Binder design review: a minibinder against a Lutibacter HIRAN domain

The target was a HIRAN domain-containing protein from Lutibacter, possibly one domain of a longer chain.

Target sequence: MSGRIKFEDRVFYISVRGIRFENSDGSSRTEYLLKLKPNDKLELVKEPDNIFDKHAVKIVYEKNLQIGYVPKELSSIISEYLESGLRYEIKHLNISRAEIGYRLSCEFNLKFSKEI

Its site consisted mostly of loops, mixing charged and aromatic side chains. The binder was an 85-residue helical miniprotein.

Starting design: MEKELEEILKRFLKIAYRSVEKFFPDYPKTVKDFEKMNLKELLKTIIEINKMFEGDLIQYLSGNPENRDDMKLVLKAIEKYKKEN

Structure prediction before any mutation:
Amino acid sequence: MSGRIKFEDRVFYISVRGIRFENSDGSSRTEYLLKLKPNDKLELVKEPDNIFDKHAVKIVYEKNLQIGYVPKELSSIISEYLESGLRYEIKHLNISRAEIGYRLSCEFNLKFSKEI
Amino acid sequence: MEKELEEILKRFLKIAYRSVEKFFPDYPKTVKDFEKMNLKELLKTIIEINKMFEGDLIQYLSGNPENRDDMKLVLKAIEKYKKEN
Repeated sequence: MSGRIKFEDRVFYISVRGIRFENSDGSSRTEYLLKLKPNDKLELVKEPDNIFDKHAVKIVYEKNLQIGYVPKELSSIISEYLESGLRYEIKHLNISRAEIGYRLSCEFNLKFSKEI
Repeated sequence: MEKELEEILKRFLKIAYRSVEKFFPDYPKTVKDFEKMNLKELLKTIIEINKMFEGDLIQYLSGNPENRDDMKLVLKAIEKYKKEN
């Protein structure tokens, strides 16, 4: 609570949601996720017309290939940070697949700061 | 309205099933079963599958603008179902 409009530098731990579905063009989020390289660029794109979560933030590769969402419990504050004027970096991208249990995860640190 | 909502839910469950069969191969229901379900069974099933995907199914479906009107109906029906059950 505060009347202040100041956003502090902050790091969020992100577990990407929705990675086990296909995009509307038939492209597999899973297949592209498994092909990502450490230096590939991921972008955060707001999805304000999402009826389930008006603060939804997509995680996108190459402009239009969605790999998933920021978790819903973080979407509101991250959406605010995207409008704050701070810059963001995605660091420590970790994609793992366990063959037992059909588990797939994509995790990273999302760092907002005034500095690049 | 009930028939329209059943058809929407069947369509959404068919979409979801592509991921269900990949990530939950032991899930006992198939698209053939969804086609035979009434509204209450369809709502129970989509809620169940959404929980299996930790909420990701509903968010995923809601992200497609073609689903906007249909998703409004489904979300309302889900809330009503949860109140009654």

One part of the site centered on target R17, G18, R20, F21 and E22, and another on target D49 through F52, with target Y69 nearby. All structures and outcomes here were computed, not measured, so experiments might disagree. Each round mutated the incumbent, the best binder so far. Residues below are the binder's unless marked as the target's.

Round 1. F23->G + F53->Y + L75->F replaced residues that lay against target R20, packed on target R20 and F21, and grazed target I51, respectively. The mutations were expected to weaken binding greatly and were dropped. No reliable complex emerged. Glycine may have cost both packing and helix stability, though its effect was not isolated.

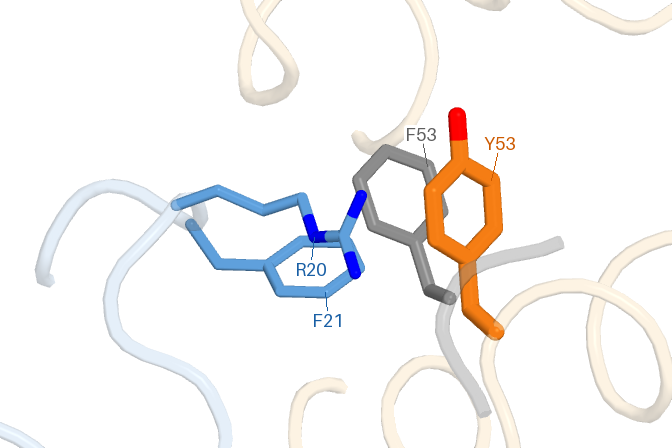
F53->Y beside target R20 and F21, with the old side chain gray, the new one orange and target residues blue. These views use one predicted model apiece and draw its polar contacts as dashes; only those that persist from model to model count as bonds in the text.

Round 2. In F24->H + D56->E + P65->V, the old F24 and P65 had only brushed target R20 and D49. D56 had formed a salt bridge with target R17, hydrogen-bonded to the target G18 backbone and packed on target F21. Predicted binding showed a large loss relative to the incumbent, which stayed. E56 kept the polar bonds and added a bridge to target R20, but left target F21. H24 remained peripheral and V65 made no steady contact. The longer acid may have fitted poorly despite its matching charge.

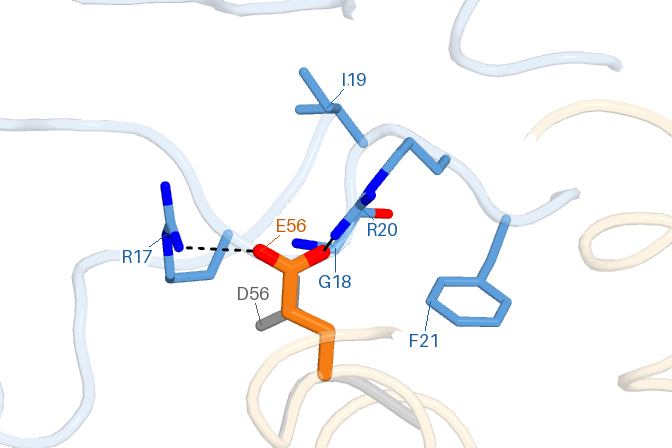
D56->E with target R17, G18, R20 and F21.

Round 3. D56->Y + L57->F + G63->L altered that same aspartate, a leucine resting on target F21, and a glycine skimming target E47, N50 and Y69. Under these mutations, modelled binding was far worse, and the incumbent stood. The binder could not be placed with confidence. Lost charge and added bulk along helix 4 were both plausible causes.

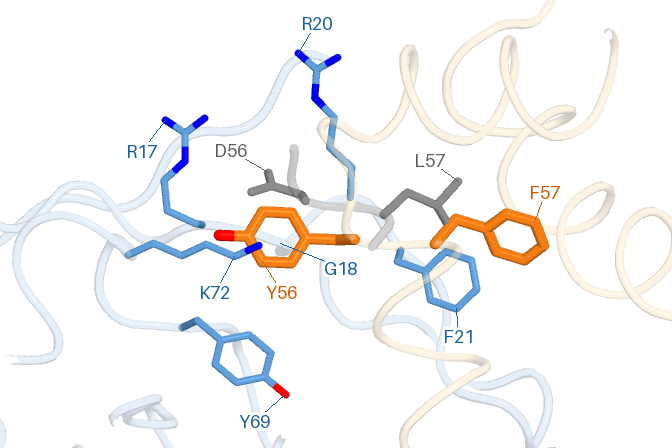
D56->Y + L57->F with target R17, G18, F21 and Y69.

Round 4. Q59->L + Y60->N replaced a glutamine lying on target F52 and Y69, and a tyrosine that touched target F21, E22 and R29 and hydrogen-bonded to the target E22 backbone. The modelled interface was plausibly more stable, and the variant became the incumbent. L59 kept both aromatic partners, and its backbone hydrogen-bonded to target N50. N60 stayed on target F21 and hydrogen-bonded to target R29, while S62 gained a backbone-to-backbone bond with target I51. Leucine may have suited the aromatic surface, or the smaller asparagine may have let the helix settle.

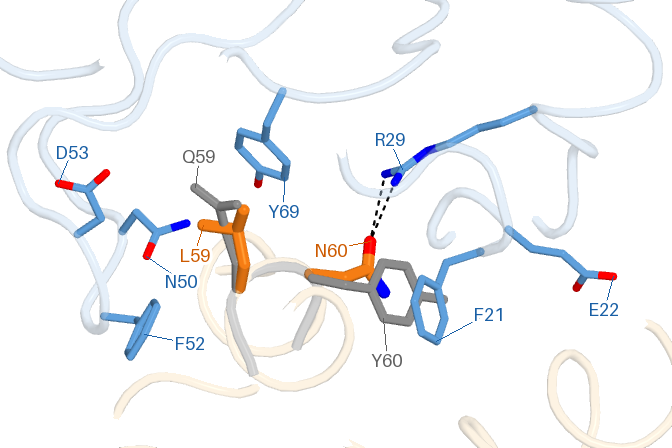
Q59->L + Y60->N with target F21, R29, N50, F52 and Y69.

Round 5. E7->K + F23->Y + R68->Y changed a residue without steady target contact, a ring then on target R20 and T30, and an arginine paired with target D49. The computed call on binding was favorable, and all were carried forward. K7 stayed off the interface, Y23 kept only target R20, and Y68 packed on target D49 and I51. Ring packing may have outweighed the lost salt bridge, but no single mutation could be credited.

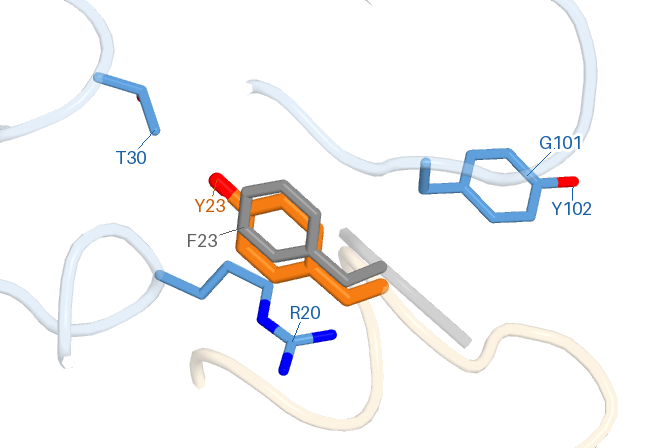
F23->Y with target R20, T30 and Y102.

Round 6. F12->L + Y68->R changed a residue with no lasting target contact and the tyrosine on target D49 and I51. The pair was expected to leave binding about as it was, so the incumbent kept F12 and Y68. L12 stayed off the interface, while R68 retained the packing and restored the salt bridge. Either side chain apparently served at position 68, which cautioned against crediting round 5 to tyrosine.

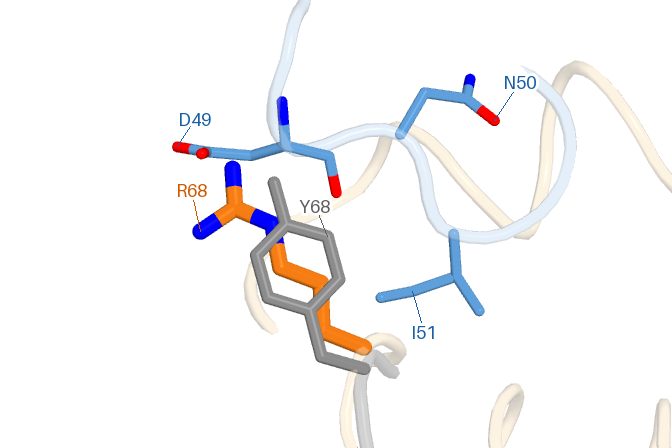
Y68->R with target D49, N50 and I51.

Round 7. In Y23->F + I58->Y + S62->E, the old Y23 had touched target R20 and I58 target F52. S62 had touched target I51 and F52, bonding to the former's backbone. Predicted binding showed a gain, making this the incumbent. F23 packed on target R20 and L104, Y58 had no steady contact, and E62 kept only target F52. Y68 gained target N50 and a hydrogen bond to the target D49 backbone. L59 traded target N50 and F52 for target R17, and N60 lost its bond to target R29. The spread of changes suggested a resettling of the whole interface.

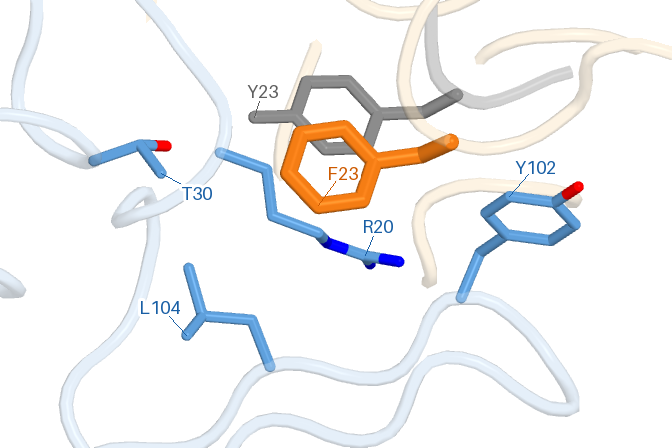
Y23->F with target R20, T30, Y102 and L104.

Round 8. R18->M + F53->R replaced the salt-bridge partner of target E22 and the ring on target R20 and F21. Under this pair, predicted binding was much worse, and neither was kept. No dependable pose was found. Losing the bridge and putting positive charge beside target R20 could each have hurt.

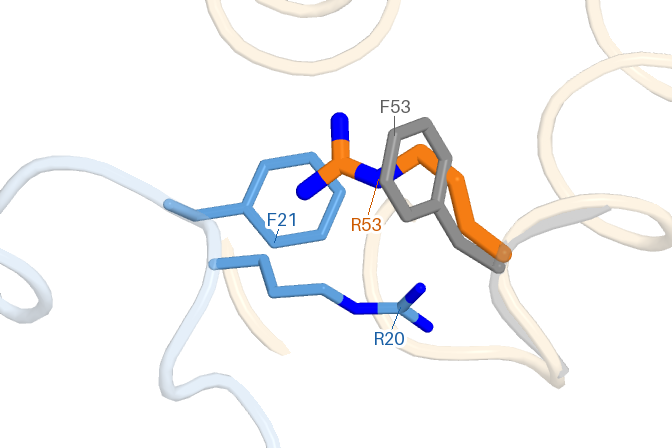
F53->R, overlaid on the incumbent's pose, with target R20 and F21.

Round 9. F53->H + L57->R changed residues covering target F21, with F53 also against target R20. The modelled interface was plausibly far less stable, and the incumbent remained. The binder's placement was uncertain. Polar replacements probably made poor partners for the target's phenyl ring.

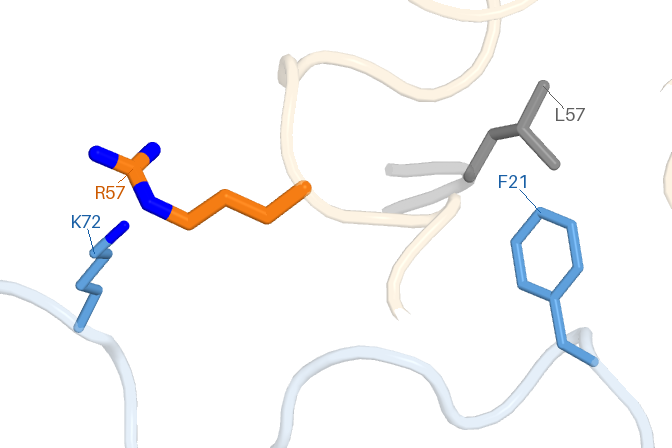
L57->R, overlaid on the incumbent's pose, with target F21 and K72.

Round 10. F23->D + D56->M + N64->H replaced the ring on target R20 and L104, the aspartate bonded to target R17 and G18, and an asparagine touching target S24. The computed call was strongly unfavorable, and the set was discarded. There was no trustworthy pose to inspect. Methionine could not reproduce the aspartate's salt bridge, which likely contributed alongside the lost ring.

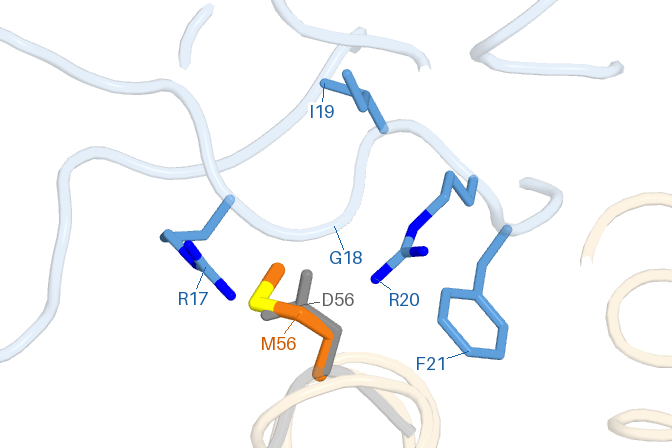
D56->M, overlaid on the incumbent's pose, with target R17, G18 and F21.

Round 11. F24->L + E54->I + E62->K changed residues that respectively grazed target R20, formed a salt bridge with target R17 and rested on target F52. The set was expected to weaken binding sharply and was not adopted. Its docking was unresolved. Removing acids and adding lysine may have reduced attraction to the target's arginines.

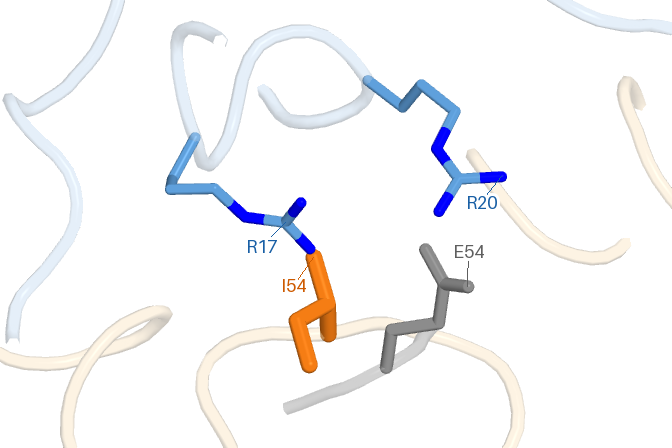
E54->I, overlaid on the incumbent's pose, with target R17 and R20.

Round 12. D56->N + L59->Q changed the aspartate at target R17, G18 and F21 and the leucine on target R17 and Y69. Predicted binding showed a heavy loss against the incumbent, which was retained. No reliable pose resulted. Because Q59 had been accommodated in the starting interface, suspicion fell mainly on the missing charge at position 56.

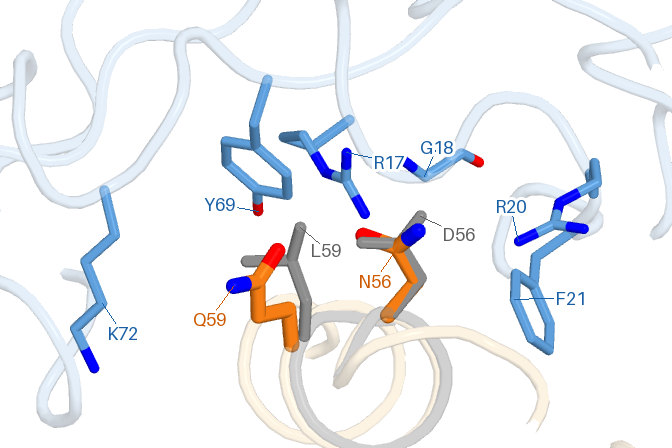
D56->N + L59->Q, overlaid on the incumbent's pose, with target R17, G18, F21 and Y69.

Round 13. In F23->Y + N64->V + Y68->S, the old F23 had touched target R20 and L104, and N64 target S24. Y68 had lain along target N50, I51 and F52 while bonding to the target D49 backbone. Under these mutations, modelled binding was far worse, and none was kept. New contacts could not be assigned. Y23 had been tolerated earlier, so the short serine or the loop valine seemed likelier causes.

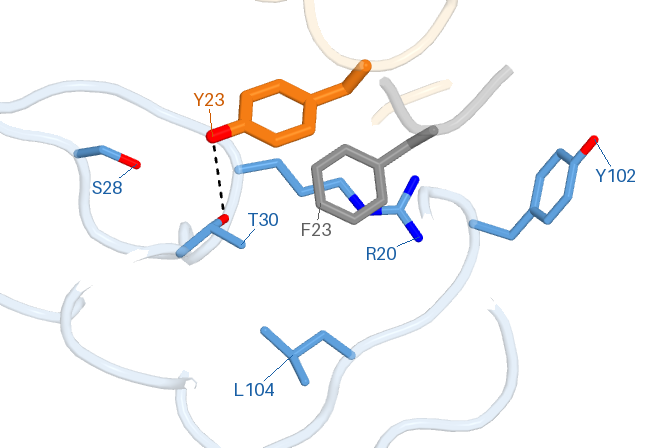
F23->Y with target R20, T30, Y102 and L104.

Round 14. F23->T + F53->D + K72->P replaced the rings packed against target R20 and a lysine lying on target I51 and F52. The predicted interface was plausibly much less stable, leaving the incumbent in place. No clear binding mode emerged. Aromatic packing was presumably lost, and proline may have distorted helix 5.

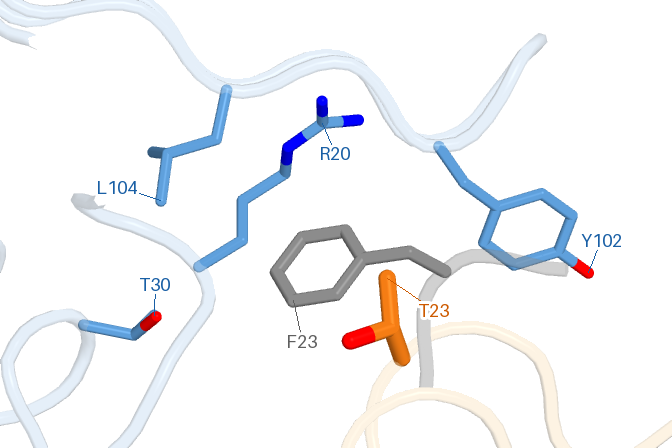
F23->T, overlaid on the incumbent's pose, with target R20 and L104.

Round 15. R18->Y + F53->E changed the arginine paired with target E22 and the ring on target R20 and F21. The computed call on binding was strongly unfavorable, and the pair was dropped. Y18 only brushed target E22. E53 touched target F21 and made a salt bridge and a backbone hydrogen bond with target R20. These bonds apparently could not repay the loss of the ring, the R18 bridge or both.

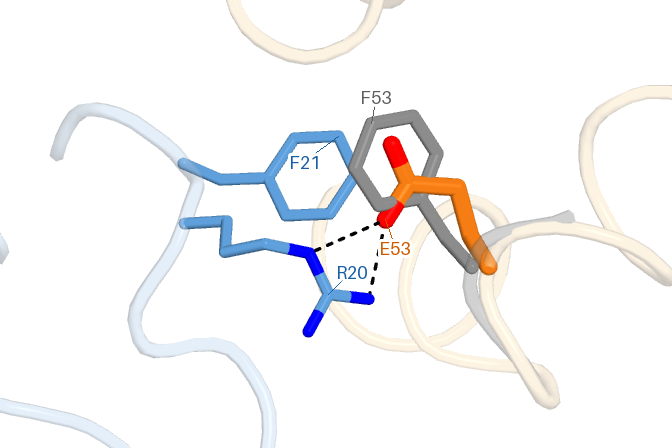
F53->E with target R20 and F21.

Round 16. R18->F + E54->V + K72->R replaced the salt-bridge partners of target E22 and R17 and the lysine on target I51 and F52. The mutations were expected to weaken binding greatly, and the incumbent stood. The complex could not be modelled confidently. Exchanging paired charges for hydrophobic groups probably mattered more than the conservative change at position 72.

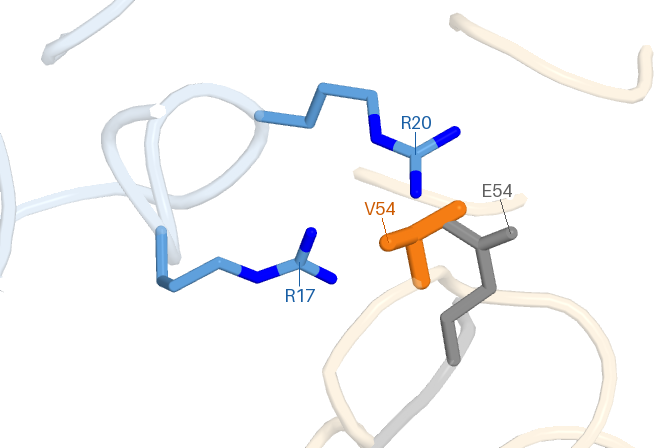
E54->V, overlaid on the incumbent's pose, with target R17 and R20.

Round 17. E62->Q + M71->K changed residues that both rested on target F52. Predicted binding showed a large loss, and the variant was set aside. Q62 merely grazed target N50, and K71 target I51. Y58 reached target F52 and N60 regained its bond to target R29, but F23 lost target L104, L59 lost target R17, and Y68 lost its bond to target D49. A charged lysine beside the target's hydrophobic loop residues may have shifted the binder.

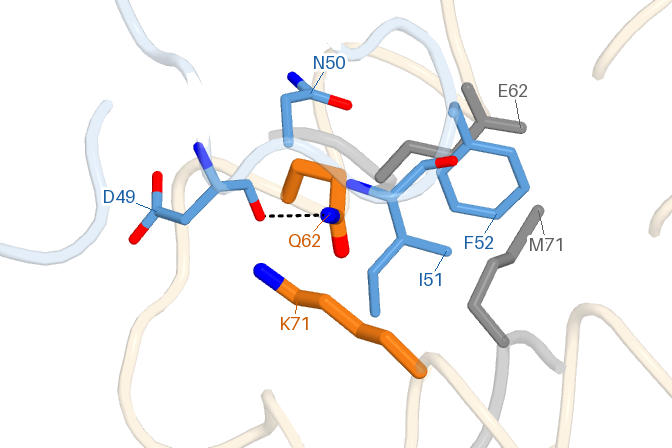
E62->Q + M71->K with target D49, N50, I51 and F52.

The best design was the incumbent from round 7, carrying E7->K + I58->Y + Q59->L + Y60->N + S62->E + R68->Y. It was predicted to bind far better than the start, with a confidently modelled interface.

Final design: MEKELEKILKRFLKIAYRSVEKFFPDYPKTVKDFEKMNLKELLKTIIEINKMFEGDLYLNLEGNPENYDDMKLVLKAIEKYKKEN

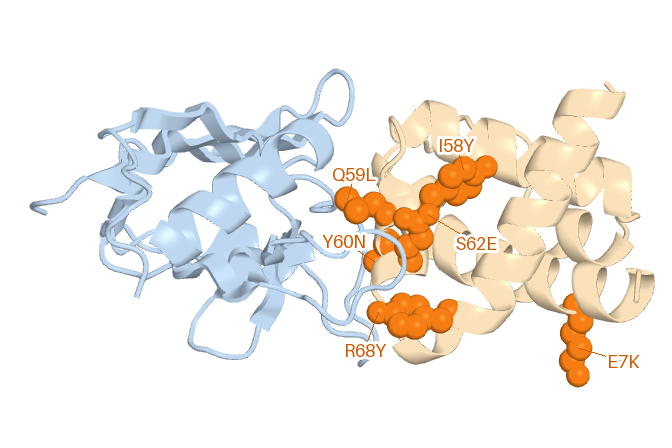
The final complex, with the target pale blue, the binder pale orange and side chains differing from the start as orange spheres.

The predictions favored acids facing target R17: E54 and especially D56, which also reached the target G18 backbone. They favored hydrophobic cover for target R20 and F21 from F23, F53 and L57, with tyrosine tolerated at position 23 in one setting, and R18 opposite target E22. S19 on the target R20 backbone and P25 on target Y102 were never varied.

Elsewhere, the favored arrangement put L59 on target Y69 and the compact N60 on target F21. E62, Y68, M71, K72 and L75 packed around target I51 and F52, and arginine appeared comparable to tyrosine at position 68 in an earlier design. Since mutations always came in groups, these preferences remained inferences. The predictions disfavored sets that replaced D56, even conservatively, removed the R18 or E54 salt bridges, put polar groups at positions 53, 57 or 71, placed small residues at 23 or 68, or introduced proline into helix 5.